# Side-chain replacements in a minibinder against a metallo-beta-lactamase domain protein

The target was a metallo-beta-lactamase domain-containing protein from Pseudomonadota.

Target sequence, possibly a single domain: MFRNRIPFVGQADSGRWIQALDVLLKFDATTIVPGHGPLSGEARKDMQQTRDYLVYLRATMGEAARNLEPFEEAYQAADWSRFEKLPLFRVANRMNAYNTYLLMEHESK

Starting minibinder: HSLHEKLARVLRERPRAVEALLSLLARQMEEAAEVVRRDGSEEALIRALDRHADEFEDALEKSGLSPSQRSTMQLAFSRAAKNVYRYYFGQ

This is the structural model for those sequences.
């Protein structure tokens, strides 16, 4: 099923999520499991988009947390143009970024 | 500060504005749940939540809240929308 939308991202370790997506994307590129075909083009694009989004959240909010920049200033400064037209962006993005900021703040100790 | 603590603070600072926004939020989540019960479609819920997000942001712009207070209210909207979405579709 096509997902093509902003996922809800909590404070759970999104690094593990990225690792899982990397495994699945690599599996599709190098091996076909008996009884299963490769990922559909839509599923691959969705997984890649989700991975890129999680990486972007961690890069932007992590840099801000490490530099002790207040969340609101970091959020306003970040470029969301790549993701802002996706369904659920306005619903979820600020909370996703906030959760990622808190996660990265904890990791930067 | 937790979202709960941030929301409690904004409510103390601007009780009427926050109460109006929370009433709007509650109505919006009830409407979203009704969309799912009637249609059953994840796509329909997503469209409803996106429309509600626009309405809520418009209400925030008219609320007189500061940028920081509005940010807190947006987080509250996101939490409520996530809860409705997870209840019906598990994500």

All structures and binding outcomes described here were predicted by computation, and none was measured.

## 1. Ser71→Glu and Lys82→Val

In binder helix 4, Ser71 hydrogen-bonded to target Glu72 and Arg94, while Lys82 lay against target Phe8 and Met95. The modelled interface deteriorated sharply relative to the parent, the best design so far, which was therefore kept. The mutant could not be placed reliably on the target. A carboxylate near Glu72 may have been repelled, although the valine could also have contributed.

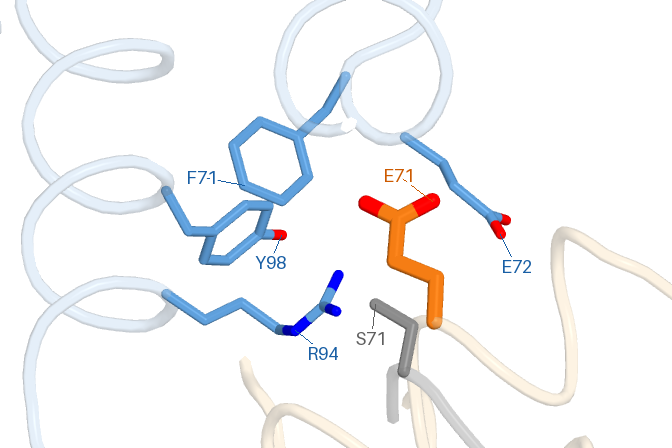
Binder Ser71→Glu, with the old side chain gray, the new one orange, and target Phe71, Glu72, Arg94 and Tyr98 blue. Throughout, dashed lines are the polar contacts of just the one model drawn; the text goes by what most predictions agree on, which may be fewer bonds.

## 2. Ala81→Met and Gln91→Leu

Ala81 in binder helix 4 grazed target Phe8 and Val91, and the binder's terminal Gln91 brushed target Arg5, Pro7 and Phe8. These replacements were expected to reduce affinity and were dropped. Met81 rested on Val91, Leu91 found no lasting partner, and binder Ser71 gained packing against target Glu72. The contacts did not readily explain the decline.

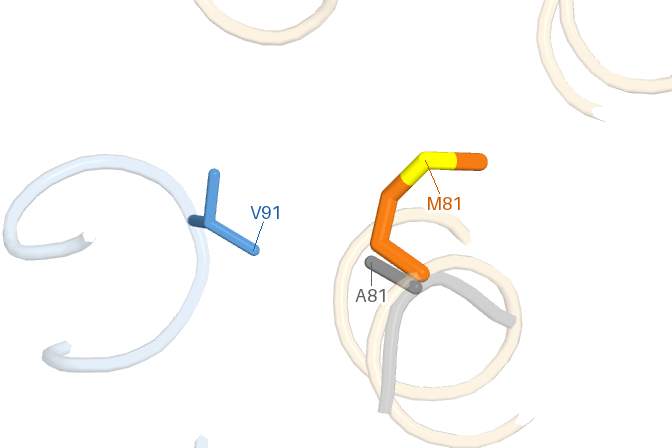
Binder Ala81→Met beside target Val91.

## 3. Asp54→Pro and Ser78→Gly

Asp54 in binder helix 3 formed a salt bridge with target Arg90. Ser78 in helix 4 hydrogen-bonded to the backbone of target Val91 and touched Met95. Predicted affinity was essentially unchanged, and the parent stayed. Pro54 leaned on Arg90, while Gly78 only skimmed target Phe8, Val91 and Met95. Neither polar interaction appeared essential, though opposing effects might have cancelled.

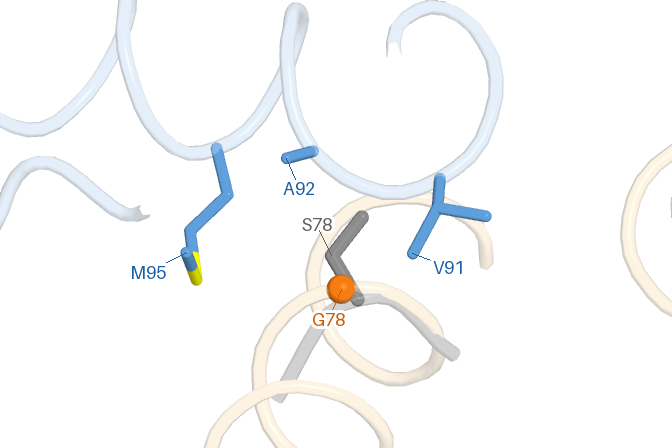
Binder Ser78→Gly near target Val91, Ala92 and Met95.

## 4. Leu75→Lys and Gln91→Glu

Leu75 in binder helix 4 nestled against target Arg94, Met95 and Tyr98, whereas binder Gln91 was peripheral. The pair was expected to hurt binding badly and was discarded. No dependable binding geometry emerged. Lysine probably put an unwelcome positive charge on a largely nonpolar patch beside Arg94, but its effect was not isolated.

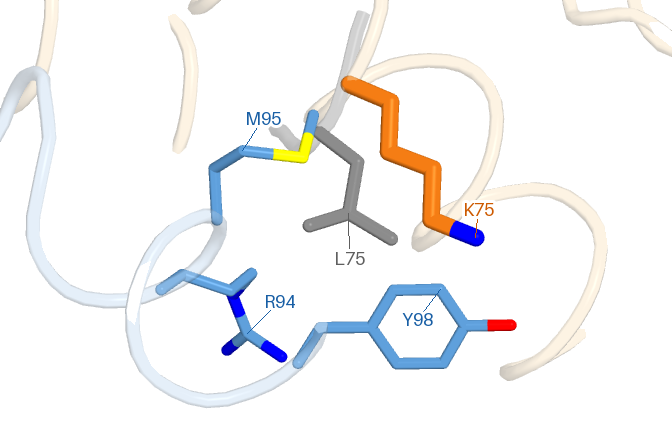
Binder Leu75→Lys with target Arg94, Met95 and Tyr98.

## 5. Glu42→Asp and Lys82→Glu

Glu42 in binder helix 3 made a salt bridge with target Arg5, and binder Lys82 contacted target Phe8 and Met95. The modelled interface deteriorated, so the parent remained. Asp42 preserved the salt bridge, while Glu82 retained Phe8 but lost Met95. Poorer coverage of this nonpolar surface was a plausible cause, although the shorter acid might also have paired less well.

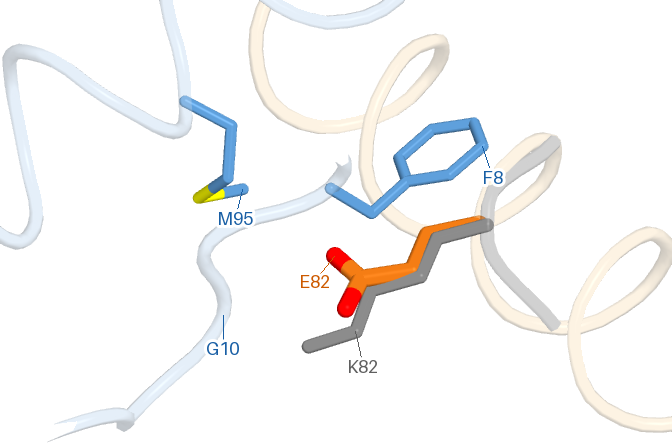
Binder Lys82→Glu near target Phe8, Gly10 and Met95.

## 6. Ile46→Ser and Gln74→Ala

Ile46 in binder helix 3 sat against target Arg5 and Leu88, while Gln74 in helix 4 scarcely reached target Arg94. A large loss of affinity was predicted, and neither replacement was kept. The complex was too uncertain for contacts to be assigned. Small, polar serine may have left Leu88 uncovered, with the alanine's share unknown.

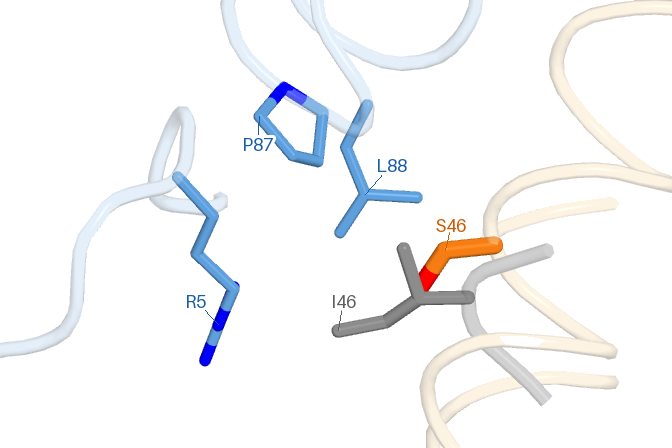
Binder Ile46→Ser beside target Arg5, Pro87 and Leu88.

## 7. Glu57→Asp and Phe77→Leu

Glu57 in binder helix 3 formed an ion pair with target Arg90, and Phe77 in helix 4 covered target Val91. The replacements were expected to reduce affinity greatly, leaving the parent in place. The mutant had no well-defined position on the target. Each residue kept its acidic or hydrophobic character but shrank, suggesting that reach or shape mattered at one or both sites.

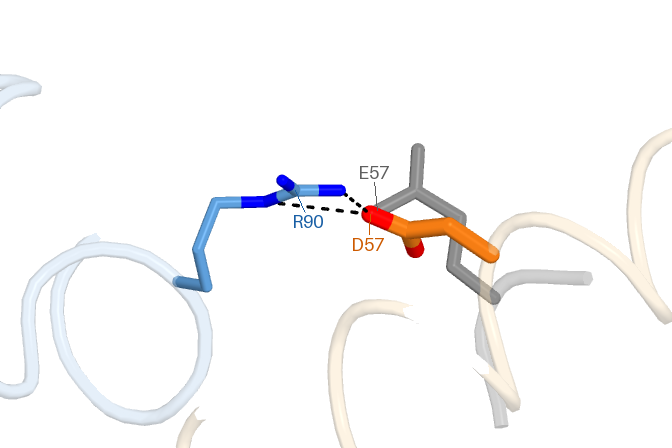
Binder Glu57→Asp with target Arg90.

## 8. Glu42→Arg and Asp50→Leu

Along binder helix 3, Glu42 paired with target Arg5, and Asp50 hydrogen-bonded to the backbone of target Leu88. The modelled interface deteriorated severely, and the mutant was set aside. Its placement was unreliable. Arginine could have repelled Arg5, and a leucine side chain could not have supplied the hydrogen bond to the target loop.

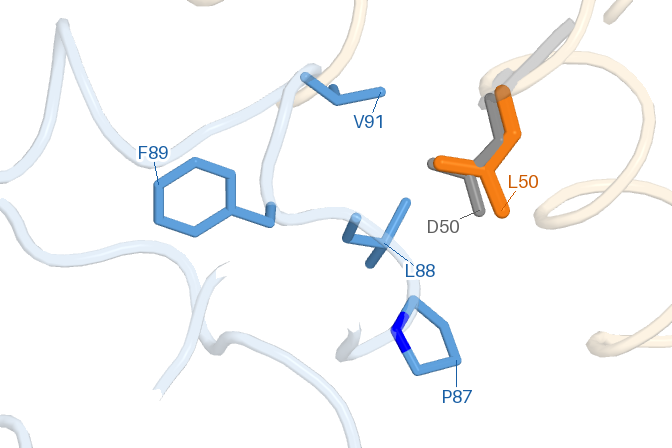
Binder Asp50→Leu, laid onto the parent's pose, with target Pro87, Leu88, Phe89 and Val91.

## 9. Asp50→Glu and Ser78→Pro

Binder Asp50 and Ser78 both hydrogen-bonded to the target backbone, at Leu88 and Val91 respectively. Predicted affinity fell steeply, and the parent was retained. No trustworthy complex resulted. Glutamate's extra methylene may have misplaced the carboxylate, or proline, which lacks a backbone amide hydrogen, may have distorted helix 4.

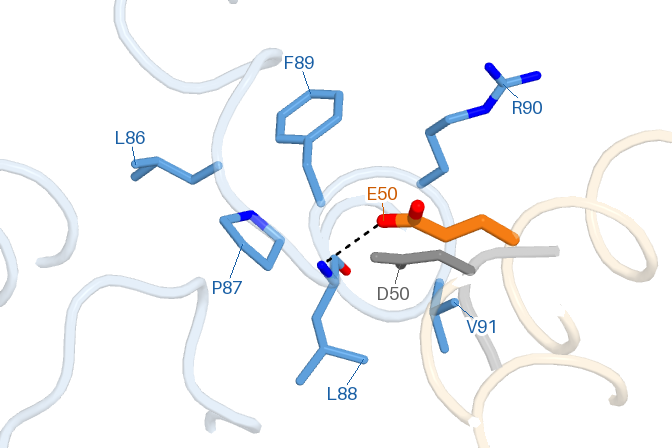
Binder Asp50→Glu beside the target segment from Leu86 to Val91.

## 10. Glu42→Asn and Asp50→Trp

Binder Glu42 supplied the countercharge to target Arg5, while binder Asp50 engaged the main chain of target Leu88. This combination was expected to hurt binding greatly and was not adopted. Its contacts could not be established. Asparagine removed the charge needed for a salt bridge, and tryptophan was perhaps too bulky for the space beside the loop.

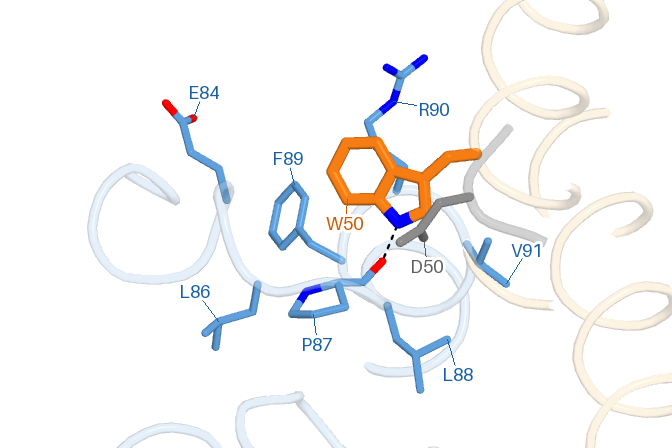
Binder Asp50→Trp with target Glu84 and the stretch from Leu86 to Val91.

## 11. Glu42→Tyr and Asp50→Tyr

Tyrosines replaced the same binder acids, the partners of target Arg5 and the Leu88 backbone. The modelled interface deteriorated markedly, so both acids stayed. No convincing arrangement of the two proteins was found. Although tyrosine can form hydrogen bonds, its neutral hydroxyl on a large ring probably could not stand in for a compact carboxylate.

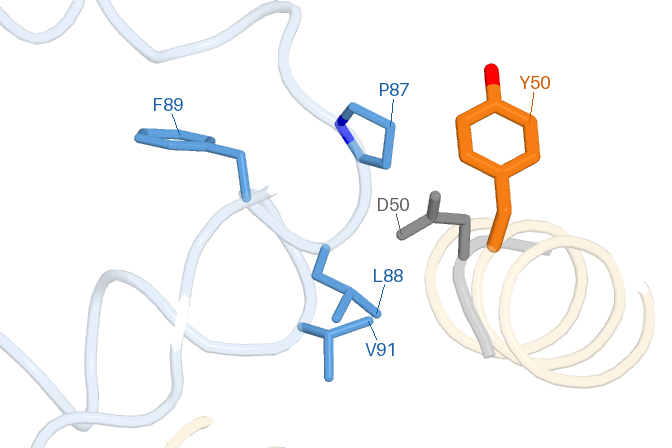
Binder Asp50→Tyr, superimposed on the parent's pose, with target Pro87, Leu88, Phe89 and Val91.

## 12. Glu42→Trp and Lys82→Phe

Aromatic residues replaced binder Glu42, which paired with target Arg5, and binder Lys82, which lay on target Phe8 and Met95. Much lower affinity was expected, and the parent carried on. The binding mode was unresolved. Loss of the salt bridge, crowding at position 82, or both could have been responsible.

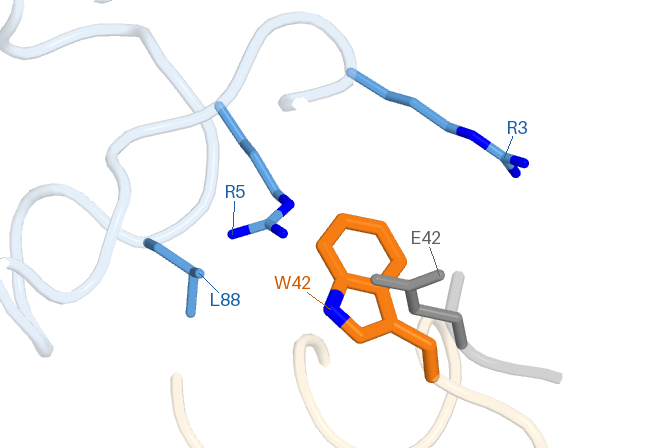
Binder Glu42→Trp near target Arg3, Arg5 and Leu88.

## 13. Asp54→Glu and Glu57→Gln

Binder Asp54 and Glu57, a helical turn apart, both formed salt bridges with target Arg90. The replacements were expected to make little difference to affinity and were not carried forward. Glu54 made only glancing contact with Arg90, while Gln57 hydrogen-bonded to it. A neutral partner of glutamate's length apparently sufficed, consistent with the possible importance of reach in mutant 7.

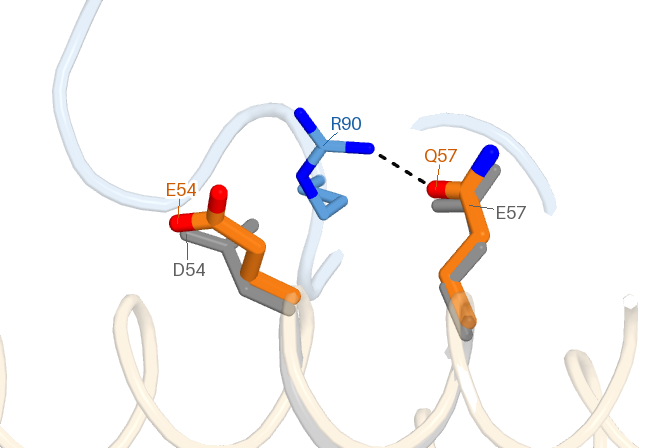
Binder Glu57→Gln and Asp54→Glu with target Arg90.

## 14. Ile46→Tyr and Ser71→Asp

Binder Ile46 touched target Arg5 and Leu88, and binder Ser71 hydrogen-bonded to target Glu72 and Arg94. The pair was expected to reduce affinity drastically and was rejected. The model offered no secure placement. As in mutant 1, an acid at binder position 71 may have repelled Glu72, while tyrosine may have overfilled the isoleucine's site.

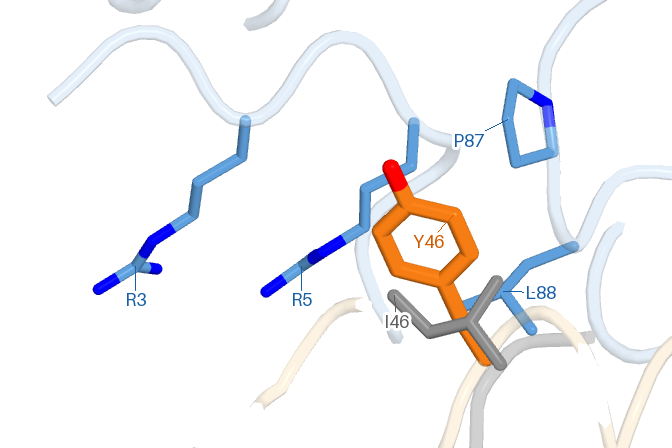
Binder Ile46→Tyr with target Arg3, Arg5, Pro87 and Leu88.

## 15. Lys6→Tyr and Ser78→Met

Lys6 in binder helix 1 rested on target Tyr98, and binder Ser78 met target Met95 and the Val91 backbone. The modelled interface deteriorated greatly, and the parent stood. The new contacts were too doubtful to interpret. Methionine may have wedged apart closely apposed surfaces, though an effect of the tyrosine could not be excluded.

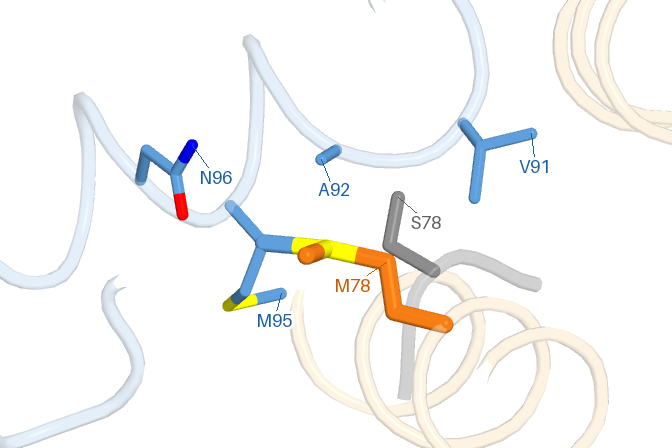
Binder Ser78→Met near target Val91, Ala92, Met95 and Asn96.

## 16. Leu75→Ile and Lys82→Ala

Binder Leu75 contacted target Arg94, Met95 and Tyr98, and binder Lys82 contacted target Phe8 and Met95. These replacements were expected to enhance affinity, and the mutant became the parent. Ile75 kept the leucine's partners, Ala82 touched Phe8, and binder Gln74 gained a hydrogen bond to the backbone of target Arg90.

The reshaped, less bulky helix face may have settled more comfortably, but neither replacement could be credited alone. Position 82 had also lost Met95 in mutant 5, so the decline there more likely reflected the added negative charge or the shortened residue 42 than that lost contact.

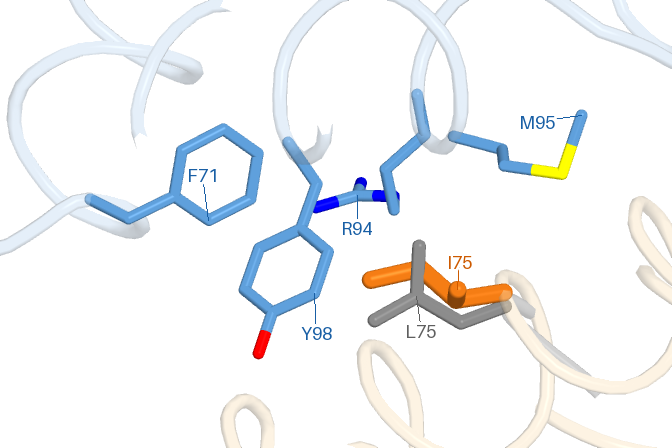
Binder Leu75→Ile with target Phe71, Arg94, Met95 and Tyr98.

## 17. Leu49→His and Ala82→Asn

Leu49 in binder helix 3 lay against target Leu88, and binder Ala82 against target Phe8. The changes were expected to hurt binding severely, so the parent remained mutant 16. His49 hardly reached target Leu88 and Val91, whereas Asn82 still contacted Phe8. Weakened packing at Leu88 and the cost of shielding polar groups from water were both plausible causes.

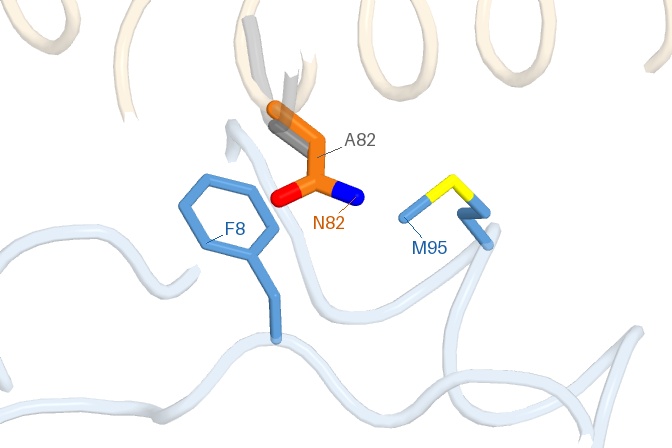
Binder Ala82→Asn beside target Phe8 and Met95.

## 18. Leu11→Arg and Ser78→Gly

Leu11 in binder helix 1 had no persistent target contact, while binder Ser78 hydrogen-bonded to the backbone of target Val91 and touched Met95. The modelled interface improved, and both replacements were kept. Arg11 likewise lacked a stable partner, and Gly78 only brushed target Phe8, Val91 and Met95. Binder Ala81 gained packing on Phe8 and Ala82 on Met95, while Gln74 lost its bond to the backbone of target Arg90.

Glycine may have let helix 4 approach more closely. It had brought no net gain in mutant 3, however, so any benefit may have depended on Ile75 and Ala82 or been masked by Pro54. An indirect contribution from Arg11 also remained possible.

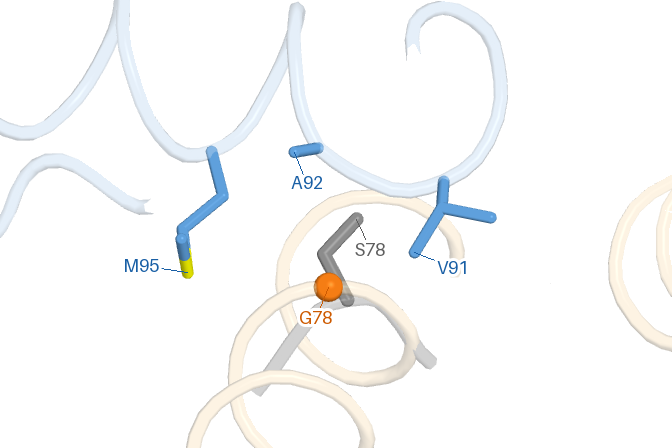
Binder Ser78→Gly with target Val91, Ala92 and Met95.

## The resulting design and the target's preferences

Mutant 18 was the best design overall. It carried Leu11→Arg, Leu75→Ile, Ser78→Gly and Lys82→Ala, and its confidently modelled interface was far better than the starting one.

Final sequence: HSLHEKLARVRRERPRAVEALLSLLARQMEEAAEVVRRDGSEEALIRALDRHADEFEDALEKSGLSPSQRSTMQIAFGRAAANVYRYYFGQ

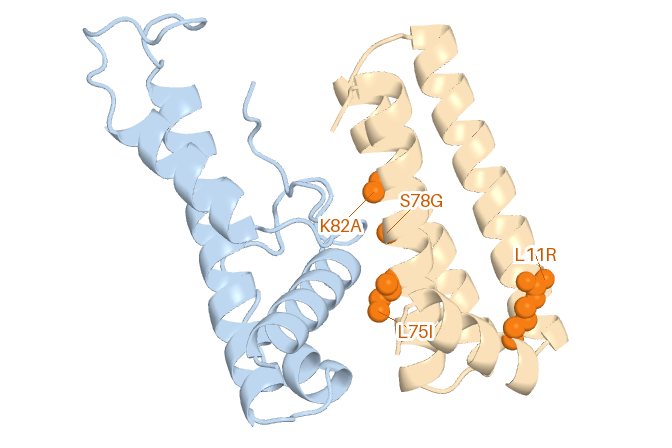
The whole final complex, with the target pale blue, the binder pale orange, and side chains that differ from the start as orange spheres.

On binder helix 3, the predictions favored acids interspersed with aliphatic residues. Glu42 paired with target Arg3 and Arg5, Ile46 and Leu49 covered target Leu88, and the short Asp50 bonded to that leucine's backbone. Binder Asp54 and Glu57 faced target Arg90, where salt bridges seemed dispensable provided a long polar side chain remained at position 57.

On helix 4, they favored a small, neutral hydrogen-bonding residue, Ser71, opposite target Glu72 and Arg94. Hydrophobic Ile75 lay against target Arg94, Met95 and Tyr98, and aromatic Phe77 against target Val91. The small binder residues Gly78, Ala81 and Ala82 suited the surface around target Phe8 and Met95.

Because replacements came in pairs, individual preferences remained inferences. With that limit, the predictions argued against removing the acid at binder position 42, replacing Asp50, shrinking residues 57 and 77 together, or placing an acid at 71. They also disfavored polar replacements at 46, 49, 75 and 82, proline at 78, and bulky side chains at 78, 81 and 82.